# Fitting a helical minibinder to a NUDIX protein

The surface this binder covers, on a NUDIX domain-containing protein from Micrococcaceae, combines exposed aromatic side chains, an acidic helix and loops carrying both kinds of charge.

Target sequence: MSNTVTISGDATAIPHSRTVIAVVVEWRGKLALFKRSQRLDHDQGLWHCITGFMEEGASPNQQAAQELQEETGLRTEDLLGFRQGQNVVVIDSQQLPWMIHTFVAISSTRRMTIDWEHDAYRWTSVGRIKRFANRVSWLDSVLSATGYVSDNASPPQLR

Starting binder, 75 residues: METEEDIVIRYFVKVKRLFRKLMRNEKLSGAEKEIIRNLYFATMELKRLFRKGDIGLDEYIEKIGKLEAALKKFE

All structures and effects here are computed predictions about the interface, not measurements. Each design is built from and compared with the working design, the best so far. Substituted residues always belong to the binder, and the partners they touch belong to the target.

## Along the first helix

We begin with glutamine in place of Asp6, tyrosine in place of Phe12 and histidine in place of Arg17, all on the first helix. Asp6 hydrogen-bonds to target Ser17 and pairs with Arg18, Phe12 rests on Phe53, and binder Arg17 grazes Glu55. Predicted binding is far weaker. No reliable arrangement emerges, perhaps partly because neutral glutamine cannot form a salt bridge.

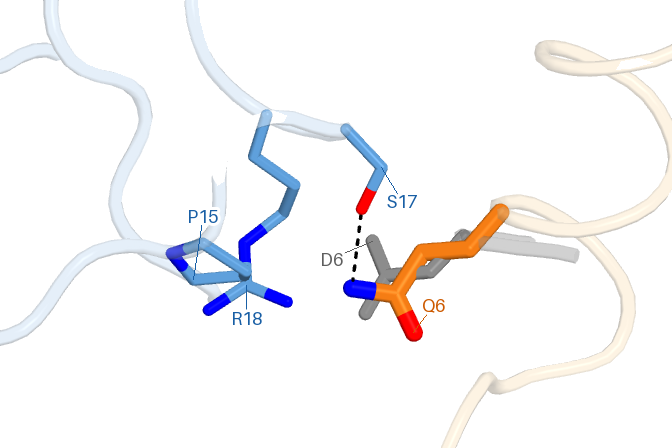
Glutamine in place of Asp6 near Pro15, Ser17 and Arg18, with the old side chain gray, the new one orange and target residues blue. Dashes in these pictures mark polar contacts in a single prediction; the text counts only contacts that most of the models share.

Next comes tryptophan in place of Phe19, which leans on target Trp116, and glutamate in place of Arg24, which pairs with Glu70. Predicted affinity decreases. The larger ring still meets Trp116, but Glu24 finds no partner, plausibly repelled by the acidic helix.

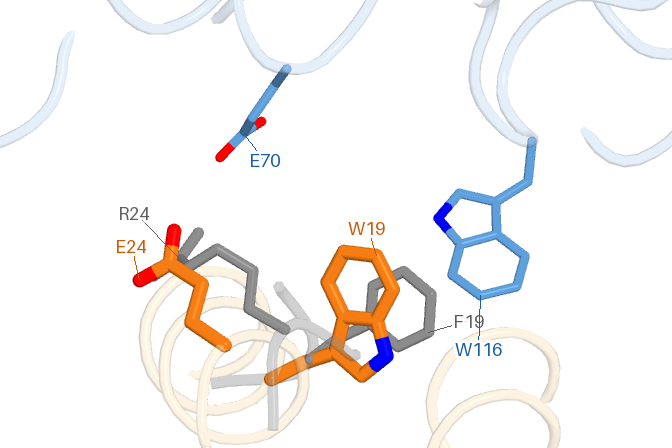
Tryptophan in place of Phe19 and glutamate in place of Arg24, beside target Trp116 and Glu70.

Another design has serine in place of Glu5, which lies near the like-charged target Asp92, and histidine in place of Arg24, Glu70's partner. Predicted binding is essentially unchanged, and the starting binder stays. Ser5 makes no lasting contact and His24 hydrogen-bonds to Glu70, so reduced repulsion may offset a lost salt bridge.

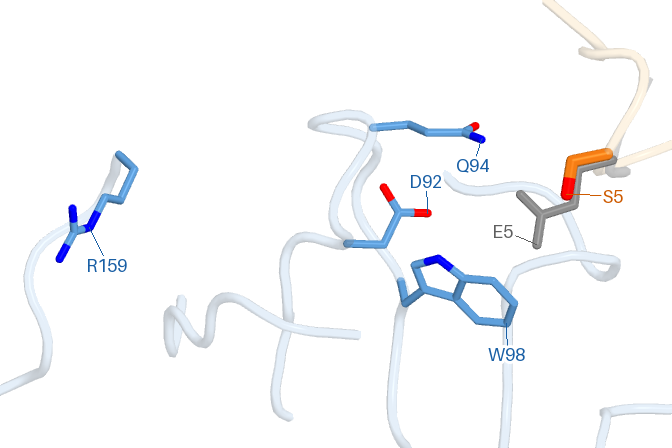
Serine in place of Glu5, with target Asp92, Gln94, Trp98 and Arg159.

## Across both contacting helices

Histidine in place of Phe19, Trp116's neighbor, comes with three second-helix substitutions: phenylalanine in place of Asn38, valine in place of Phe41 and leucine in place of Met44. Asn38 is free, Phe41 lies against target Arg39, and Met44 covers Leu40 and Asp41. The design is predicted to bind much worse. Its placement is uncertain, though losing two phenyl rings could cost packing.

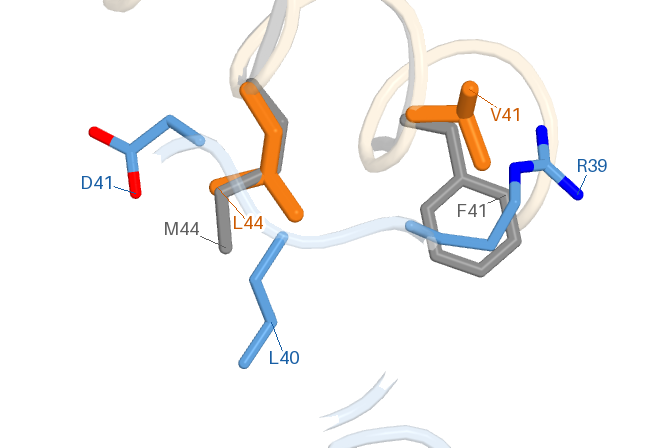
Leucine in place of Met44 and valine in place of Phe41, overlaid on the earlier pose near target Arg39, Leu40 and Asp41.

Now take tryptophan in place of Phe12, lysine in place of Arg20 and tyrosine in place of Arg48. The originals touch target Phe53, the acidic helix (Glu67, Glu70, Glu71) and Asp41, respectively. Predicted binding is reduced. Trp12 and Lys20 keep those partners while Tyr48 loses contact, making the second-helix change a possible cause.

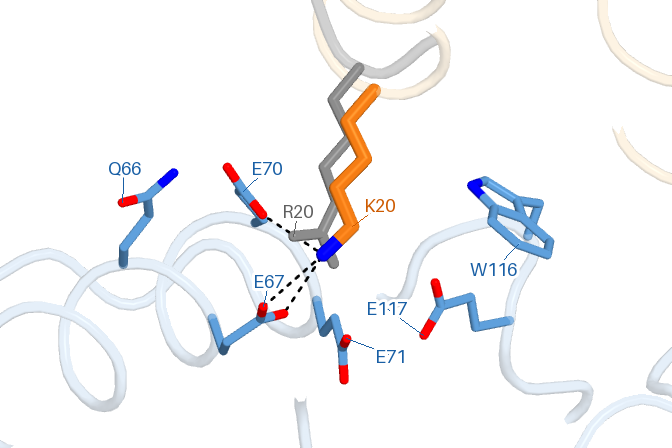
Lysine in place of Arg20 among target Glu67, Glu70, Glu71 and Glu117.

The next design carries lysine in place of Ile9, asparagine in place of Phe12 and glutamate in place of Arg51. Ile9 nestles among target Ser17, Phe53 and Trp98, Phe12 shares Phe53, and Arg51 meets Asp41 and His42. Predicted affinity drops sharply, leaving no dependable model. Polar groups probably suit the aromatic patch poorly, and Glu51 would face another acid.

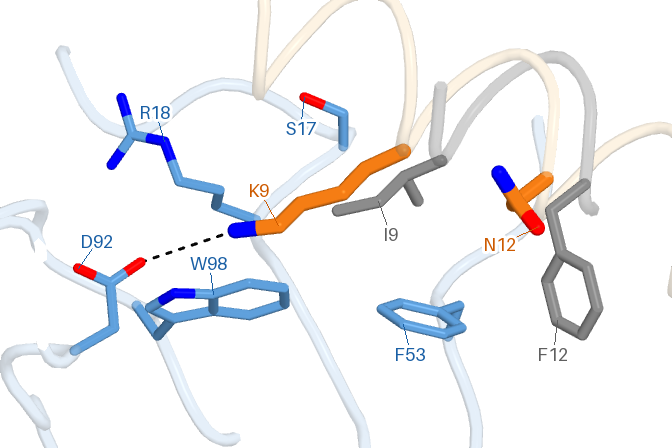
Lysine in place of Ile9 and asparagine in place of Phe12, near target Ser17, Phe53 and Trp98.

## The charged contacts

Serine in place of Asp6, tyrosine in place of Lys16 and asparagine in place of Arg20 alter the partners of target Arg18, Glu117 and the acidic helix. Binding is predicted to be much weaker. The binder has no convincing position, likely because all three charges are gone.

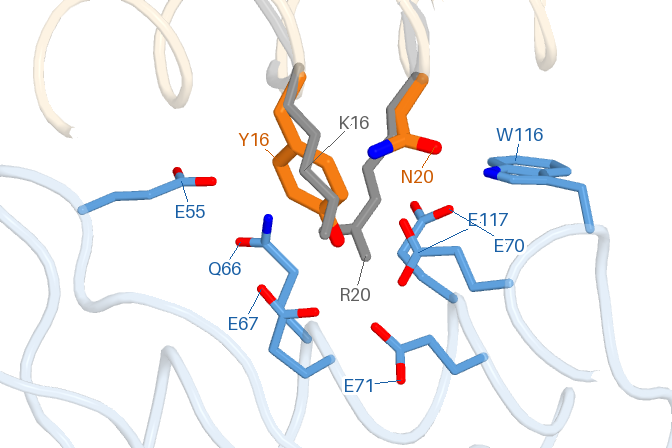
Asparagine in place of Arg20 and tyrosine in place of Lys16, superimposed on the earlier pose near target Glu67, Glu70, Glu71 and Glu117.

Another combination is alanine in place of Asp6, glycine in place of Lys16, glutamate in place of Arg17 and histidine in place of Lys47. The originals pair with target Arg18, pair with Glu117, brush Glu55 and pair with Asp41, respectively. Predicted binding is greatly reduced, with no settled complex. Besides the missing salt bridges, glycine may loosen the helix.

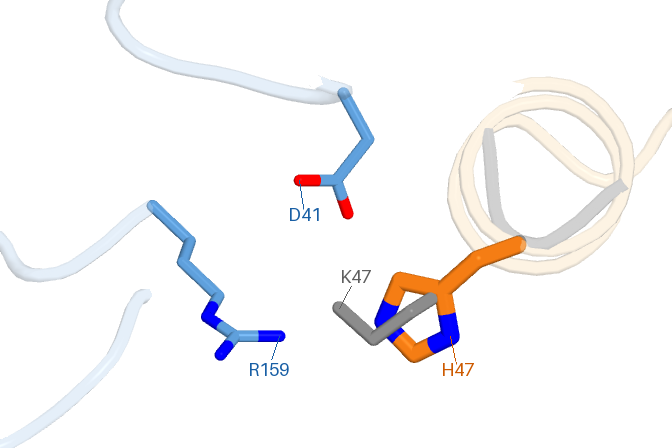
Histidine in place of Lys47, overlaid on the earlier pose with target Asp41 and Arg159.

Glutamate in place of Asp6, isoleucine in place of Arg24 and methionine in place of Phe41 change the contacts with target Arg18, Glu70 and Arg39. This design is predicted to bind far worse. Position 6 keeps its charge, but without a trustworthy structure the cause stays open.

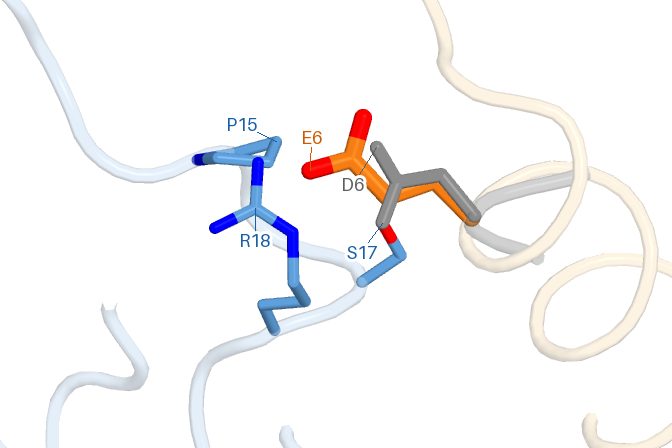
Glutamate in place of Asp6, set on the earlier pose beside target Pro15, Ser17 and Arg18.

Then come glutamine in place of Glu5, glutamate in place of Ile9, alanine in place of Arg20 and arginine in place of Lys47. These positions face target Asp92, the Phe53–Trp98 patch, the acidic helix and Asp41. Predicted affinity decreases steeply, and the binder's location is unresolved. Charging the aromatic patch and removing Arg20's salt bridges are both plausible costs.

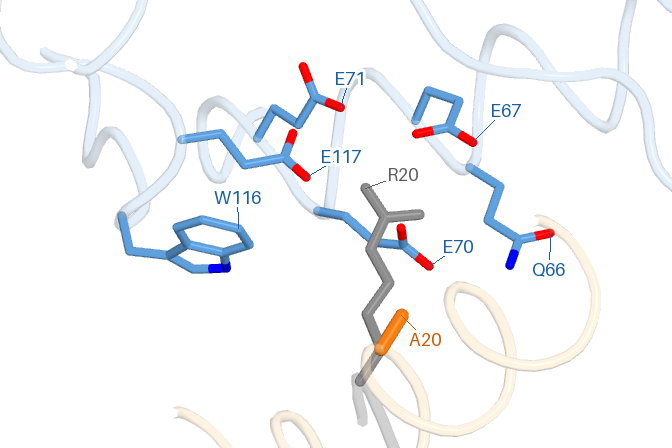
Alanine in place of Arg20, facing target Glu67, Glu70, Glu71 and Glu117.

Valine in place of Glu5, near target Asp92, accompanies lysine in place of Glu68, a third-helix residue with no steady target contact. Predicted binding is much weaker. No credible complex forms, and the original contacts do not explain why.

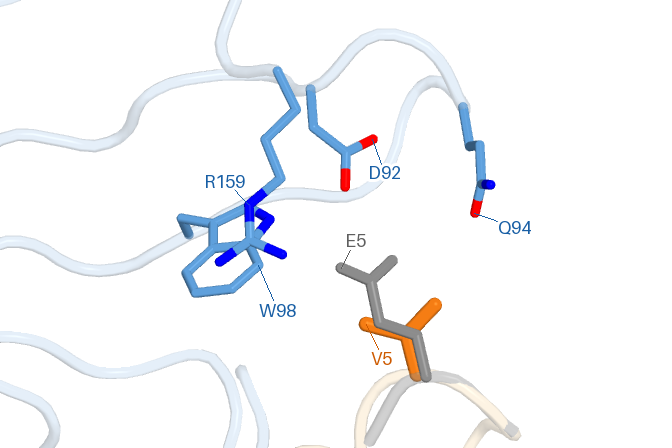
Valine in place of Glu5, overlaid on the earlier pose near target Asp92, Gln94 and Trp98.

## The Arg39 loop and the interface's edges

On the second helix, we try glutamate in place of Asn38, which has no partner, and asparagine in place of Met44, which covers target Leu40 and Asp41. Predicted binding is improved, and this becomes the working design. Glu38 forms a salt bridge with Arg39, while Asn44 keeps the packing and hydrogen-bonds to Asp41's backbone. Either may help anchor the loop. Binder Arg20 also gains salt bridges to Glu70 and Glu117.

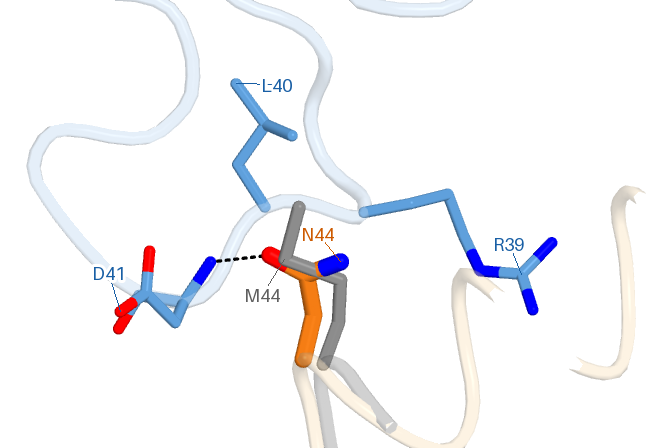
Asparagine in place of Met44 beside target Arg39, Leu40 and Asp41.

Lysine in place of Arg24, target Glu70's partner, arrives with asparagine in place of Met1, glutamate in place of Thr3 and leucine in place of Ile64. Those three, at the chain's start and in the third helix, have no steady target contact. Predicted affinity increases, so all four carry forward. Lys24 keeps the salt bridge and packs against Glu70, while binder Glu2 now reaches Arg18 and Leu96. Subtle repositioning may contribute.

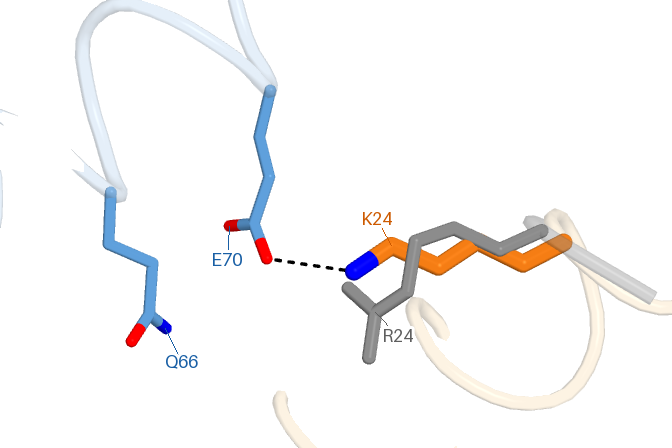
Lysine in place of Arg24, with target Gln66 and Glu70.

The next design has arginine in place of Glu2, tyrosine in place of Phe19, arginine in place of Phe41 and aspartate in place of Arg51. Glu2 pairs with target Arg18, both rings touch Trp116, Phe41 also meets Arg39, and Arg51 contacts Asp41 and His42. Predicted binding is far weaker. Tyr19 adds a hydrogen bond to Trp116, but repulsion probably dominates: Arg2 approaches Arg18, Arg41 approaches Arg39, and Asp51 approaches Asp41.

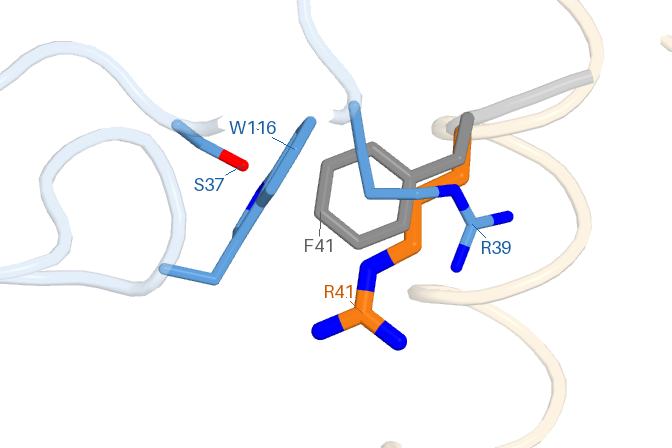
Arginine in place of Phe41 near target Ser37, Arg39 and Trp116.

Valine in place of Glu5 returns, now with leucine in place of Ile36 and valine in place of Ile61. Glu5 only skims target Gln94 and Leu96, and the isoleucines, in the second and third helices, have no target partner. The result is predicted to bind better and becomes the working design. Only Val5 of the three makes contact, a hydrophobic match with Leu96. Its earlier poor showing may therefore reflect Lys68 or the different background.

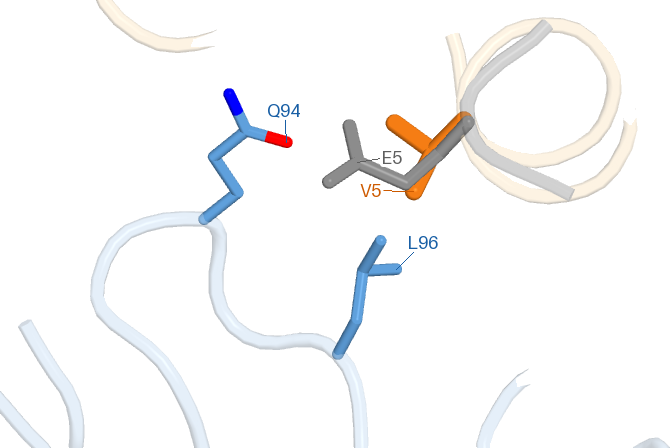
Valine in place of Glu5 beside target Gln94 and Leu96.

## Around Trp116 and its neighbors

Here we have valine in place of Glu2, isoleucine in place of Phe12, glutamine in place of Tyr40 and isoleucine in place of Phe41. Glu2 meets target Arg18 and Leu96, the phenylalanines meet Phe53 and Arg39, and Tyr40 touches Trp116 and hydrogen-bonds to Glu117. Predicted affinity falls greatly. The complex is poorly defined, possibly through losing three rings and a salt bridge.

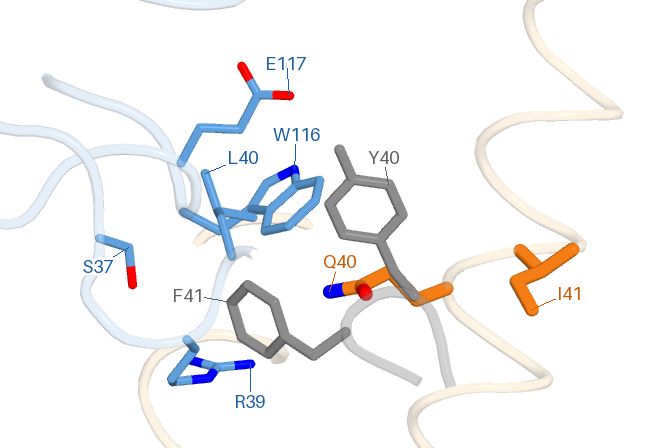
Glutamine in place of Tyr40 and isoleucine in place of Phe41, near target Arg39, Trp116 and Glu117.

Tyrosine in place of Phe19, against target Trp116, joins lysine in place of Glu38 and isoleucine in place of Lys47, which pair with Arg39 and Asp41. Predicted binding is strongly reduced. Tyr19 and Ile47 still pack against their partners, but both salt bridges vanish, the likeliest explanation.

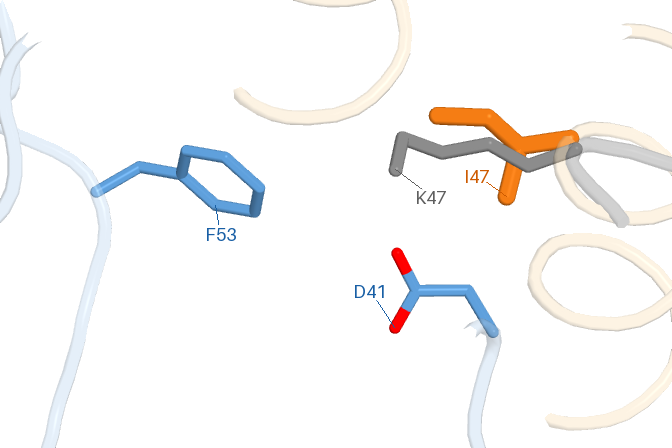
Isoleucine in place of Lys47, with target Asp41 and Phe53.

Consider lysine in place of Glu2, alanine in place of Phe12, glutamate in place of Arg17 and tyrosine in place of Phe41. Glu2 pairs with target Arg18, binder Arg17 now pairs with Glu55 and Glu70, and the rings cover Phe53 and Arg39. The design is predicted to bind much worse, with no clear placement. Both charge reversals would create repulsion, and alanine offers Phe53 little surface.

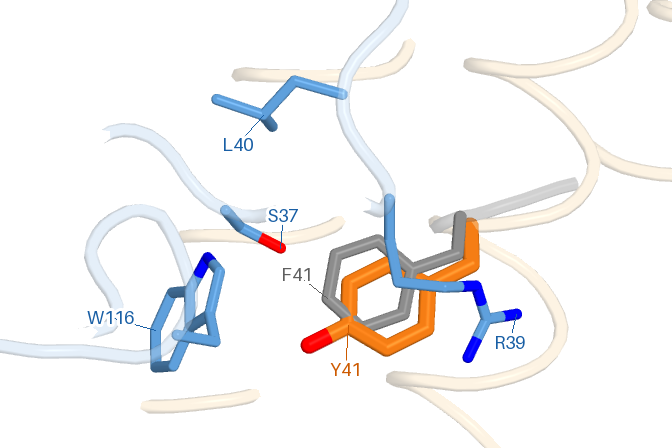
Tyrosine in place of Phe41, overlaid on the earlier pose near target Arg39, Leu40 and Trp116.

Valine in place of Arg20 comes with tryptophan in place of Glu38, isoleucine in place of Phe41 and tyrosine in place of Arg51. Arg20 now bridges target Glu70, Glu71, Asp115 and Glu117, Glu38 and Phe41 meet Arg39, and Arg51 touches His42. Predicted binding is far weaker. Val20 retains only Trp116, Trp38 and Ile41 pack against Arg39, and Tyr51 hydrogen-bonds to Asp92 and Gln94. These contacts apparently cannot replace the salt bridges.

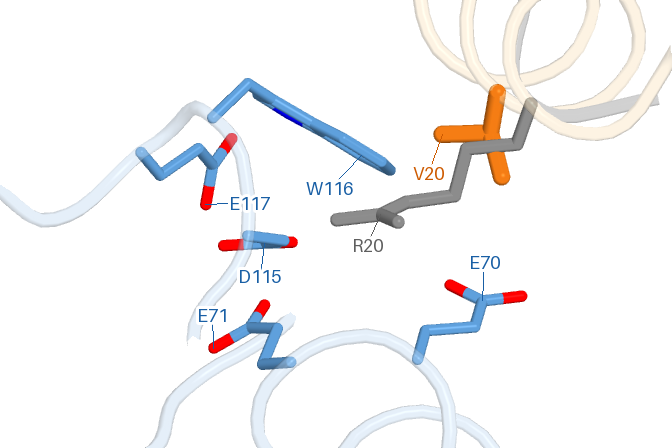
Valine in place of Arg20 among target Glu70, Glu71, Asp115, Trp116 and Glu117.

## What this surface asks of a binder

The best design carries Asn1, Glu3, Val5, Lys24, Leu36, Glu38, Asn44, Val61 and Leu64. It is predicted to bind far better than the start, with a confidently modelled interface.

Final binder: NEEEVDIVIRYFVKVKRLFRKLMKNEKLSGAEKEILRELYFATNELKRLFRKGDIGLDEYVEKLGKLEAALKKFE

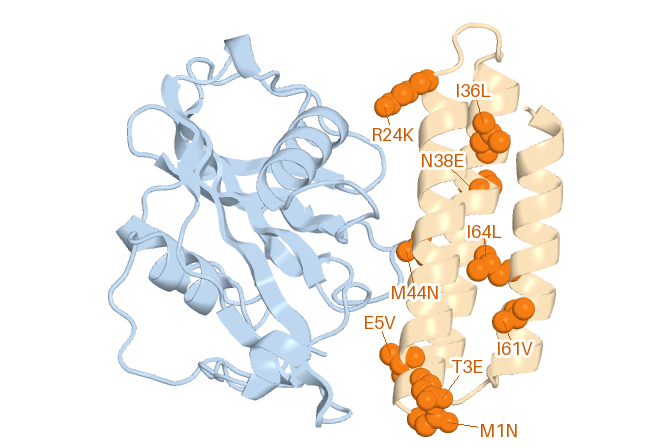
The final complex, target pale blue and binder pale orange, with side chains that differ from the start as orange spheres.

Substitutions always came in groups, so individual preferences are inferences. The predictions favor hydrophobic binder residues Ile9, Phe12 and Val13 over target Phe53, and Val5 against Leu96. They favor Phe19, Met23 and Tyr40 around target Trp116, and Phe41 against Arg39.

They also favor matched charges. The binder's Lys16, Arg17, Lys24 and especially Arg20 serve the target's acidic cluster, and Lys47 serves Asp41. Acids at binder positions 2 and 6 meet target Arg18, and one at 38 meets Arg39. Binder Asn44 offers a hydrogen bond to the target's backbone.

The predictions disfavor like charges face to face, polar or small residues on the aromatic patches, and trading salt bridges for packing alone.